User: The target is a MazF family transcriptional regulator from the DPANN group.

Target sequence: MRMQENGHENMLEISKGEIWLIDLPEGMGHEQKGKRPGIVAAGVKQTSIAIILPLTGEMDKARFAWTHPIAPSKENGLDKESVCLVFQMRSLDKQRLIHKFGKIEKKDMEAIDAILADMLKLERRS

Starting binder sequence: NIERLKLAIEKKAKEIKSYEKFIAEKEAQGVSPKDPEYMQAVNKYLDAKFERKVLIEELKKAQ

This is the structural model for those sequences.
Amino acid sequence: MRMQENGHENMLEISKGEIWLIDLPEGMGHEQKGKRPGIVAAGVKQTSIAIILPLTGEMDKARFAWTHPIAPSKENGLDKESVCLVFQMRSLDKQRLIHKFGKIEKKDMEAIDAILADMLKLERRS
Amino acid sequence: NIERLKLAIEKKAKEIKSYEKFIAEKEAQGVSPKDPEYMQAVNKYLDAKFERKVLIEELKKAQ
């Protein structure tokens, strides 16, 4: 009997700035789980790991540090205004990426990169 | 179990309200937006809000 390859797991190509529906892992008790959109901050080429920044539709959350609002567009595939919660960065297996909505605009990714650098205390070079 | 989901949602709502009060008090005191105690509360608040949303979705599926 031939085994069918799961075309999404080992052949998944992701790139920085893509927005995906993410299947967050289940934990014991009241830990966060469920499905929500997220932005790919990085893929680690030699691994199955992606660095994901979750999104919320609750726009009042943009008042908090290390967040970034994103307007919906055809290119990014969002259907409403969202806030990227950069400080809730997650390291997830690529299998957790369910389907792609699109890719954020360059200006938004650059703003998020600046927030990441600040949050992680990295030097930014001009 | 619908009853247990409703109780969990109520408990999470009370947690959220407590975090909102604490966050508002810190904001009124003019703490730095990156203050560690403040950001810890913000993180817990956002986790609780997401958890409650998931529980509500689970309740809808069970009904």

All structures and effects here are computed by comparing predicted complexes, and none is measured.

What happens to predicted binding if the binder takes Lys34→Glu?

Advisor: It likely drops sharply. In the parent, the best design so far, this loop lysine rests against the target's Ala65 and Trp66 and forms a salt bridge with its Asp118. Glutamate would face that aspartate with a like charge, which may be why the candidate has no dependable pose. The starting design remains the parent.

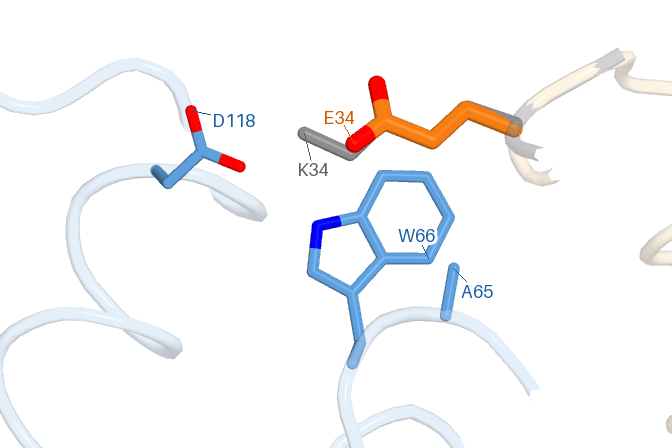
Lys34→Glu beside target Ala65, Trp66 and Asp118, with the old side chain gray, the new one orange and target residues blue. Here and below, any dashes link polar atoms that lie close in one sampled model; the text follows the consensus of the predictions, so the two can differ.

User: Would Tyr45→Arg likely compromise the binder's hold?

Advisor: Yes, likely severely. Tyr45, on the binder's second helix, lies against target Lys61 and Phe64. The arginine candidate cannot be placed reliably, plausibly because it trades an aromatic ring for a positive charge beside that lysine.

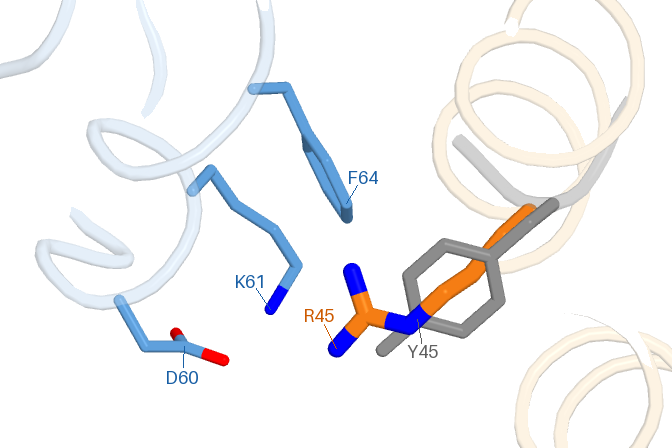
Tyr45→Arg laid onto the parent's pose, near target Asp60, Lys61 and Phe64.

User: I need a binder at least as good as the parent. Does Lys34→Glu with Phe50→Arg clear that bar?

Advisor: No, it is predicted to fall far short, with no convincing pose. Phe50, on the second helix, sits against target Leu24, Gln32, Gly34 and Arg36, where another arginine could be repelled. But Lys34→Glu is already very damaging alone, so the effect at position 50 is unknown.

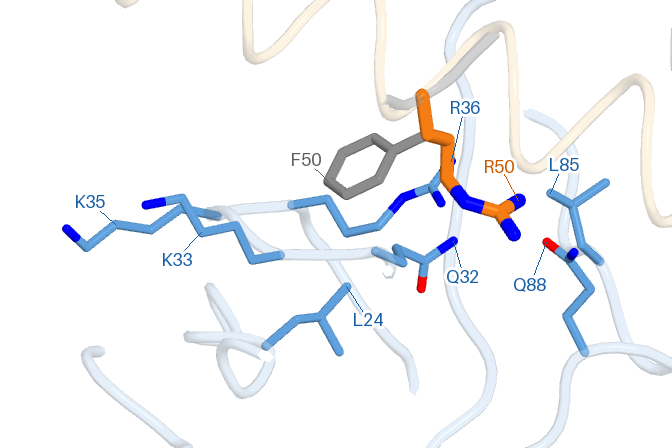
Phe50→Arg laid onto the parent's pose, near target Leu24, Gln32 and Arg36.

User: Does the candidate with Tyr38→Leu and Met39→Ala outperform the parent at binding?

Advisor: No, it is expected to underperform badly. On the second helix, Tyr38 meets target Phe64, while Met39 reaches target Trp66 and Phe87. Smaller side chains probably cover this aromatic patch less well. No trustworthy pose emerges, and the two substitutions cannot be weighed separately.

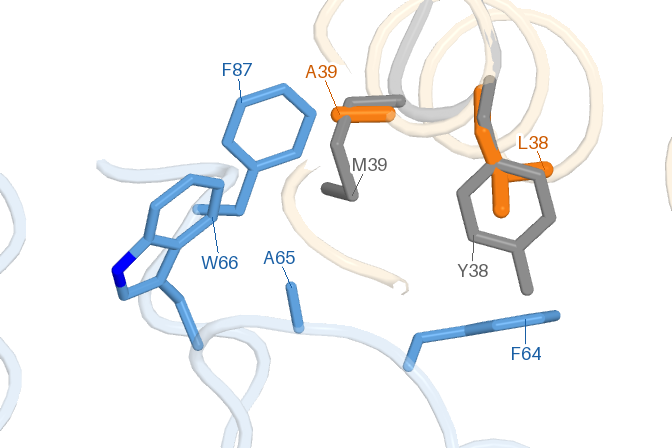
Tyr38→Leu and Met39→Ala with target Phe64, Ala65, Trp66 and Phe87.

User: Can I order Leu46→Gln without worrying about losing binding?

Advisor: No, predicted binding falls steeply. Leu46, midway along the second helix, nestles against target Lys61, Leu85 and Phe87. The candidate's placement is uncertain, but burying a polar amide on this largely greasy surface would probably cost hydrogen bonds to water with little in return.

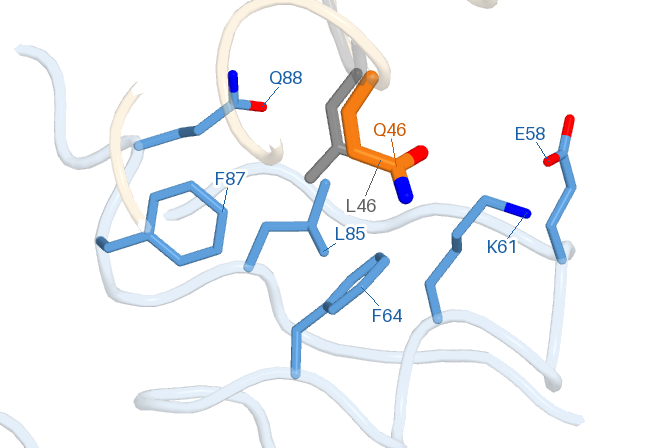
Leu46→Gln laid onto the parent's pose, near target Lys61, Leu85 and Phe87.

User: What happens to binding with Glu27→Ile?

Advisor: It likely goes down a long way. Glu27 anchors the binder's first helix through a salt bridge to target Arg63. Isoleucine cannot pair with that charge, and the candidate finds no reliable pose, suggesting that the bridge matters.

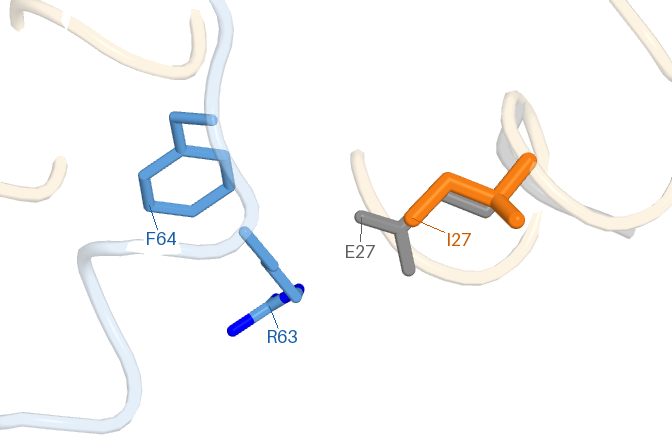
Glu27→Ile laid onto the parent's pose, near target Arg63 and Phe64.

User: Would Met39→Ser with Glu51→Ile likely loosen the hold?

Advisor: Yes, likely by a lot, and no pose is credible. Serine is too short to replace the methionine's reach to target Trp66 and Phe87, whereas Glu51, on the second helix, only grazes target His30, Glu31 and Gln32. That makes position 39 the stronger suspect, though neither change is isolated.

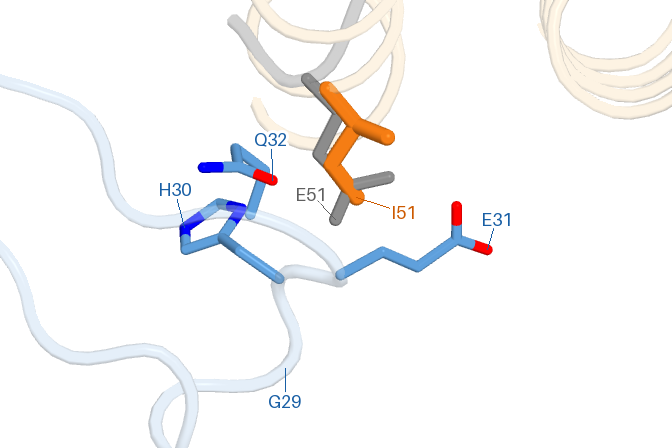
Glu51→Ile beside target Gly29, His30, Glu31 and Gln32.

User: Is Leu46→Asn at least as good as the parent?

Advisor: No, it is predicted to be far weaker, with no settled pose. Asparagine is close to leucine in size but polar. Together with the glutamine result, this suggests that the surface around target Leu85 and Phe87 needs a hydrophobic partner.

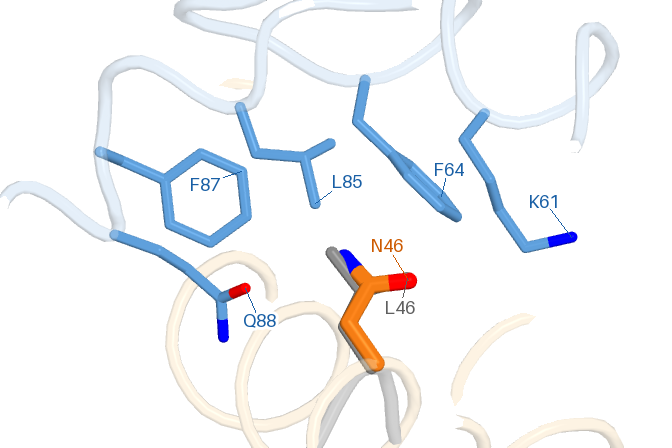
Leu46→Asn laid onto the parent's pose, near target Lys61, Leu85 and Phe87.

User: Does Asn43→Ser with Leu46→Ile outperform the parent?

Advisor: Yes, it is predicted to bind better. On the second helix, Ser43 keeps the asparagine's contact with target Phe87 and hydrogen bonding to target Gln88, and adds a backbone hydrogen bond with that glutamine. Ile46 stays hydrophobic and meets target Lys61, Leu85 and Phe87, as leucine does. Meanwhile, binder Tyr45 comes off target Phe64, and binder Lys49 stops packing against target Lys61.

The added hydrogen bond may explain the gain, but the credit belongs to the pair. Both substitutions carry forward in the new parent.

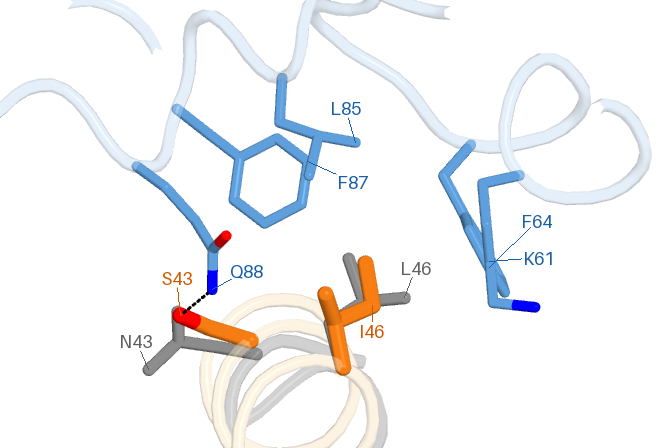
Asn43→Ser and Leu46→Ile with target Lys61, Leu85, Phe87 and Gln88.

User: Can I order Pro33→Leu with Val42→Ala and keep the binding?

Advisor: No, binding likely drops heavily. Val42, on the second helix, touches target Phe64 and Phe87, but alanine reaches only Phe64. In the loop, Pro33 skims target Ala65, and leucine merely brushes Ala65 and Arg63. Binder Ile23, Tyr45 and Ile46 pick up contacts with target Phe64, evidently without compensating. The cause could be thinner packing at position 42, a loop no longer stiffened by proline, or both.

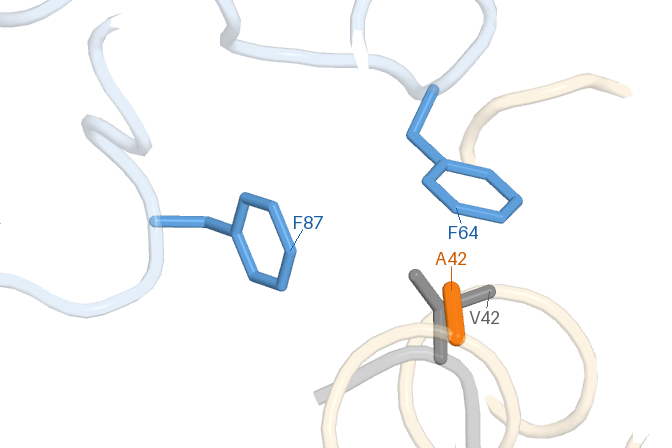
Val42→Ala with target Phe64 and Phe87.

User: What does Asp47→Glu do to binding?

Advisor: It likely lowers it. Asp47, on the second helix, hydrogen bonds to target Gln88. Glutamate makes only slight contact there, and binder Ser43 also loses a hydrogen bond to Gln88. The charge is unchanged, so the extra length probably upsets this polar network.

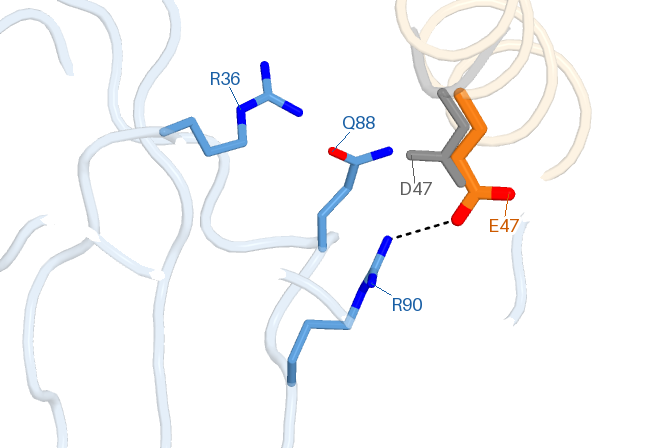
Asp47→Glu with target Arg36, Gln88 and Arg90.

User: Would Lys34→Ile with Glu58→Asp likely compromise the hold?

Advisor: Yes, it likely weakens. Ile34 still rests on target Trp66 but gives up the salt bridge to target Asp118. Binder position 58, on the second helix, has no lasting target contact with either side chain.

Elsewhere, binder Met39, Val42 and Tyr45 lose touch with target Trp66, Phe87 and Lys61, respectively. Binder Ile46 gains target Met59, and binder Lys49 and Lys53 make new contacts with the target's Glu58. The lost bridge is the likeliest cause and fits the Lys34→Glu result, though this pair does not isolate it.

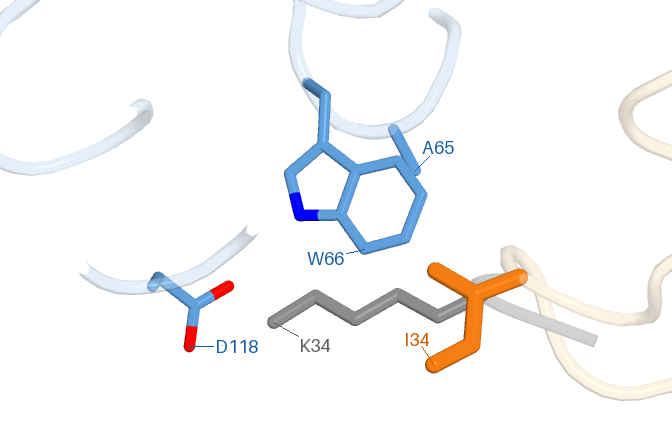
Lys34→Ile with target Ala65, Trp66 and Asp118.

User: I need to match the parent at least. Does Lys49→Glu clear that bar?

Advisor: Yes, and it is predicted to surpass it. Lys49, on the second helix, forms a salt bridge with target Glu58 but sits close to the like charge of target Lys61. Glutamate bridges to Lys61 instead, and binder Lys53 takes over the pairing with target Glu58. The gain probably comes from removing a repulsion while giving both target charges a partner. This candidate becomes the parent, keeping Ser43 and Ile46.

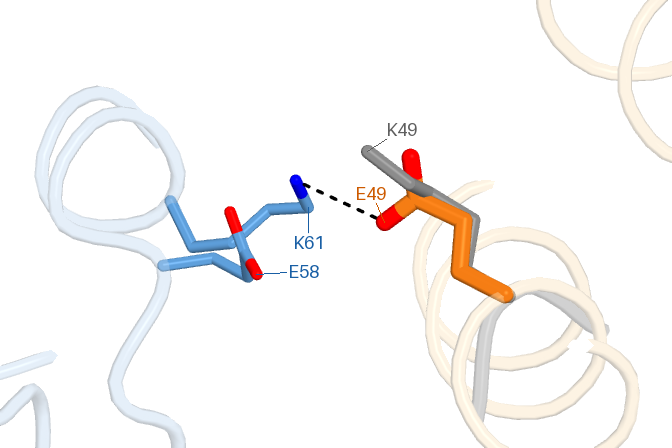
Lys49→Glu with target Glu58 and Lys61.

User: Does Ile23→Leu with Tyr45→Val bind better than this parent?

Advisor: No, it is expected to underperform. Tyr45 lies along target Lys61, and Ile23, on the first helix, lightly touches target Arg63. Neither replacement keeps a steady contact. Losing the ring against the lysine's hydrocarbon stem seems the larger cost, although the two changes are not separated.

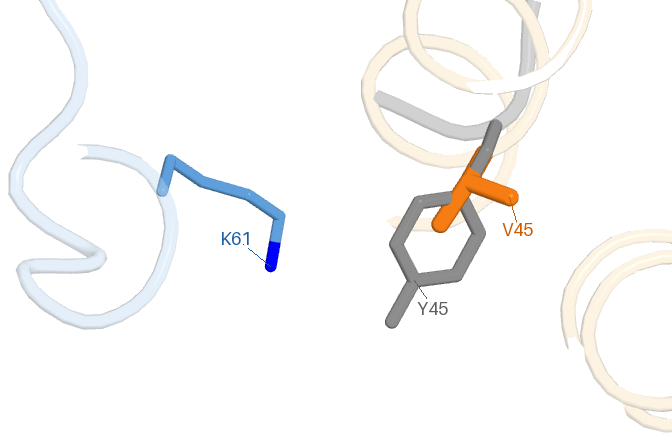
Tyr45→Val beside target Lys61.

User: Can I order Asp47→Trp without worrying about binding?

Advisor: No, binding likely drops. In this parent, Asp47 forms a salt bridge with target Arg36 as well as hydrogen bonding to target Gln88. Tryptophan only leans on Gln88, while binder Ile46 gains contact with target Phe64. Bulk seems a poor exchange for a short, well-placed carboxylate.

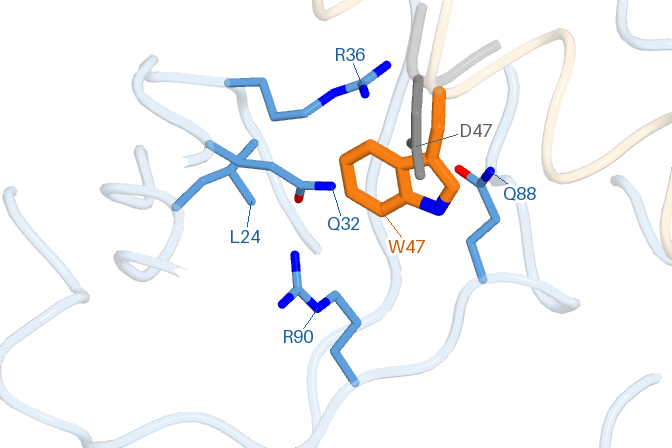
Asp47→Trp with target Gln32, Arg36, Gln88 and Arg90.

User: What happens to binding with Ile23→Ala and Glu27→Gln?

Advisor: It likely falls a great deal. Neither new residue keeps a steady target contact, so the salt bridge from Glu27 and the light touch from Ile23 on target Arg63 both disappear, although binder Ile46 picks up target Phe64. Glutamine has nearly glutamate's shape without its charge. Alongside Glu27→Ile, that points to the charge, though Ala23 may contribute.

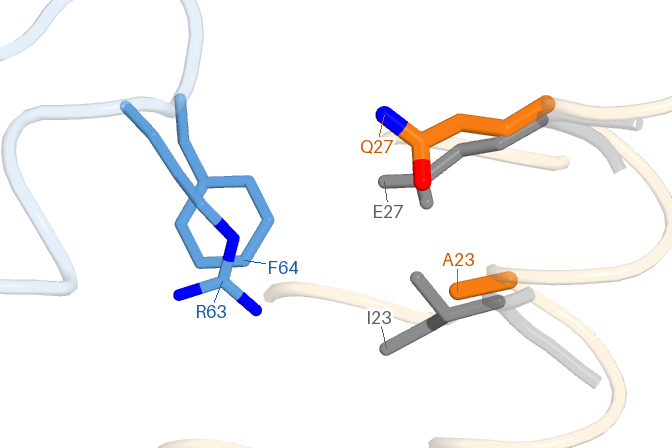
Ile23→Ala and Glu27→Gln with target Arg63 and Phe64.

User: Would Ser43→Asn with Ile46→Tyr likely compromise the hold?

Advisor: Yes, likely drastically, leaving no reliable pose. In the parent, Ser43 touches target Phe87 and hydrogen bonds with target Gln88, while Ile46 fits against target Lys61 and Leu85. The starting design accommodates Asn43, so crowding by the large tyrosine is the more plausible cause, though it is not tested alone.

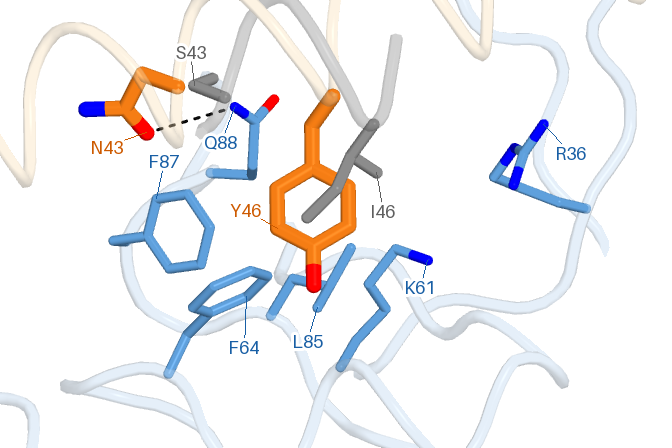
Ser43→Asn and Ile46→Tyr with target Lys61, Leu85, Phe87 and Gln88.

User: Is Pro33→Tyr with Met39→Ser at least as good as the parent?

Advisor: No, it is predicted to fall well short. Tyr33 sits more fully on target Ala65 than proline does, but Ser39 loses the methionine's contact with Ala65 and hardly reaches target Trp66 and Phe87. Target Phe64 loses binder Tyr38 and gains binder Tyr45. Every candidate that shortens Met39 fares badly, which implicates that side chain, but each also carries another substitution.

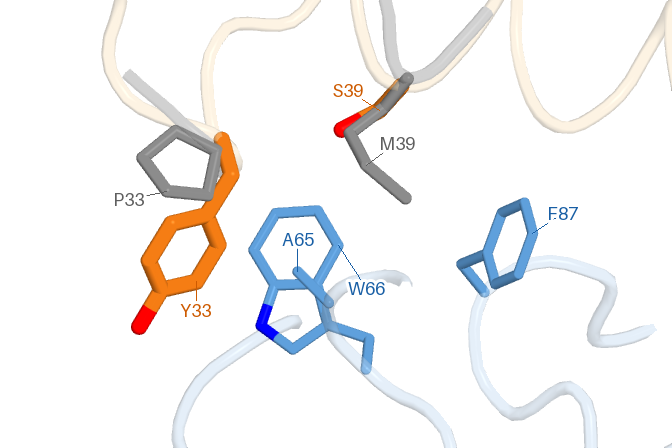
Pro33→Tyr and Met39→Ser with target Ala65, Trp66 and Phe87.

User: Which design comes out best overall?

Advisor: The one carrying Asn43→Ser, Leu46→Ile and Lys49→Glu. It is predicted to bind far better than the starting design, and its interface is modelled with confidence.

Its sequence is: NIERLKLAIEKKAKEIKSYEKFIAEKEAQGVSPKDPEYMQAVSKYIDAEFERKVLIEELKKAQ

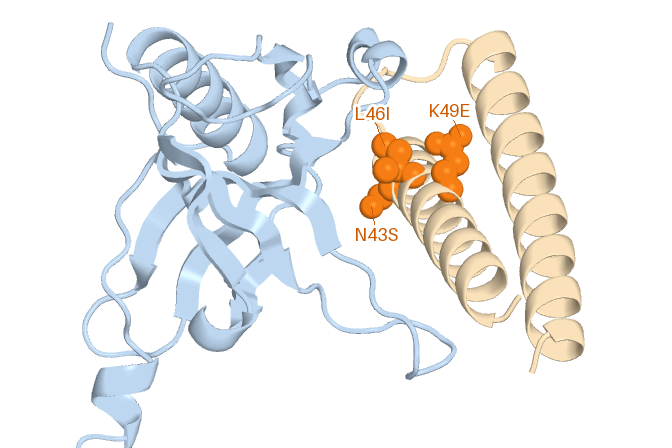
The whole final complex, with the target pale blue, the binder pale orange and the side chains that differ from the start as orange spheres.

User: What does this target want from a binder?

Advisor: The predictions favor a hydrophobic face on the binder's second helix. Tyr38, Met39 and Val42 cover the target's aromatic patch of Phe64, Trp66 and Phe87. Position 46 suits an aliphatic side chain, isoleucine or leucine, against target Lys61 and Leu85. Tyr45 lays its ring on target Lys61, and Phe50 meets target Gly34 and Arg36, though its importance is untested in isolation.

Around that face, they favor matched charges: binder Glu27 with target Arg63, binder Lys34 with target Asp118, binder Glu49 with target Lys61, and binder Lys53 with target Glu58. Short polar side chains suit target Gln88, with serine at binder position 43 and aspartate at 47, the latter also pairing with target Arg36.

They disfavor polar amides at binder position 46, longer or bulkier residues at 47, positive charge near target Lys61, and removing or reversing the charges at 27 and 34. Shrinking positions 38, 39, 42 or 45, or putting tyrosine at 46, also looks unfavorable, although that evidence comes only from paired substitutions.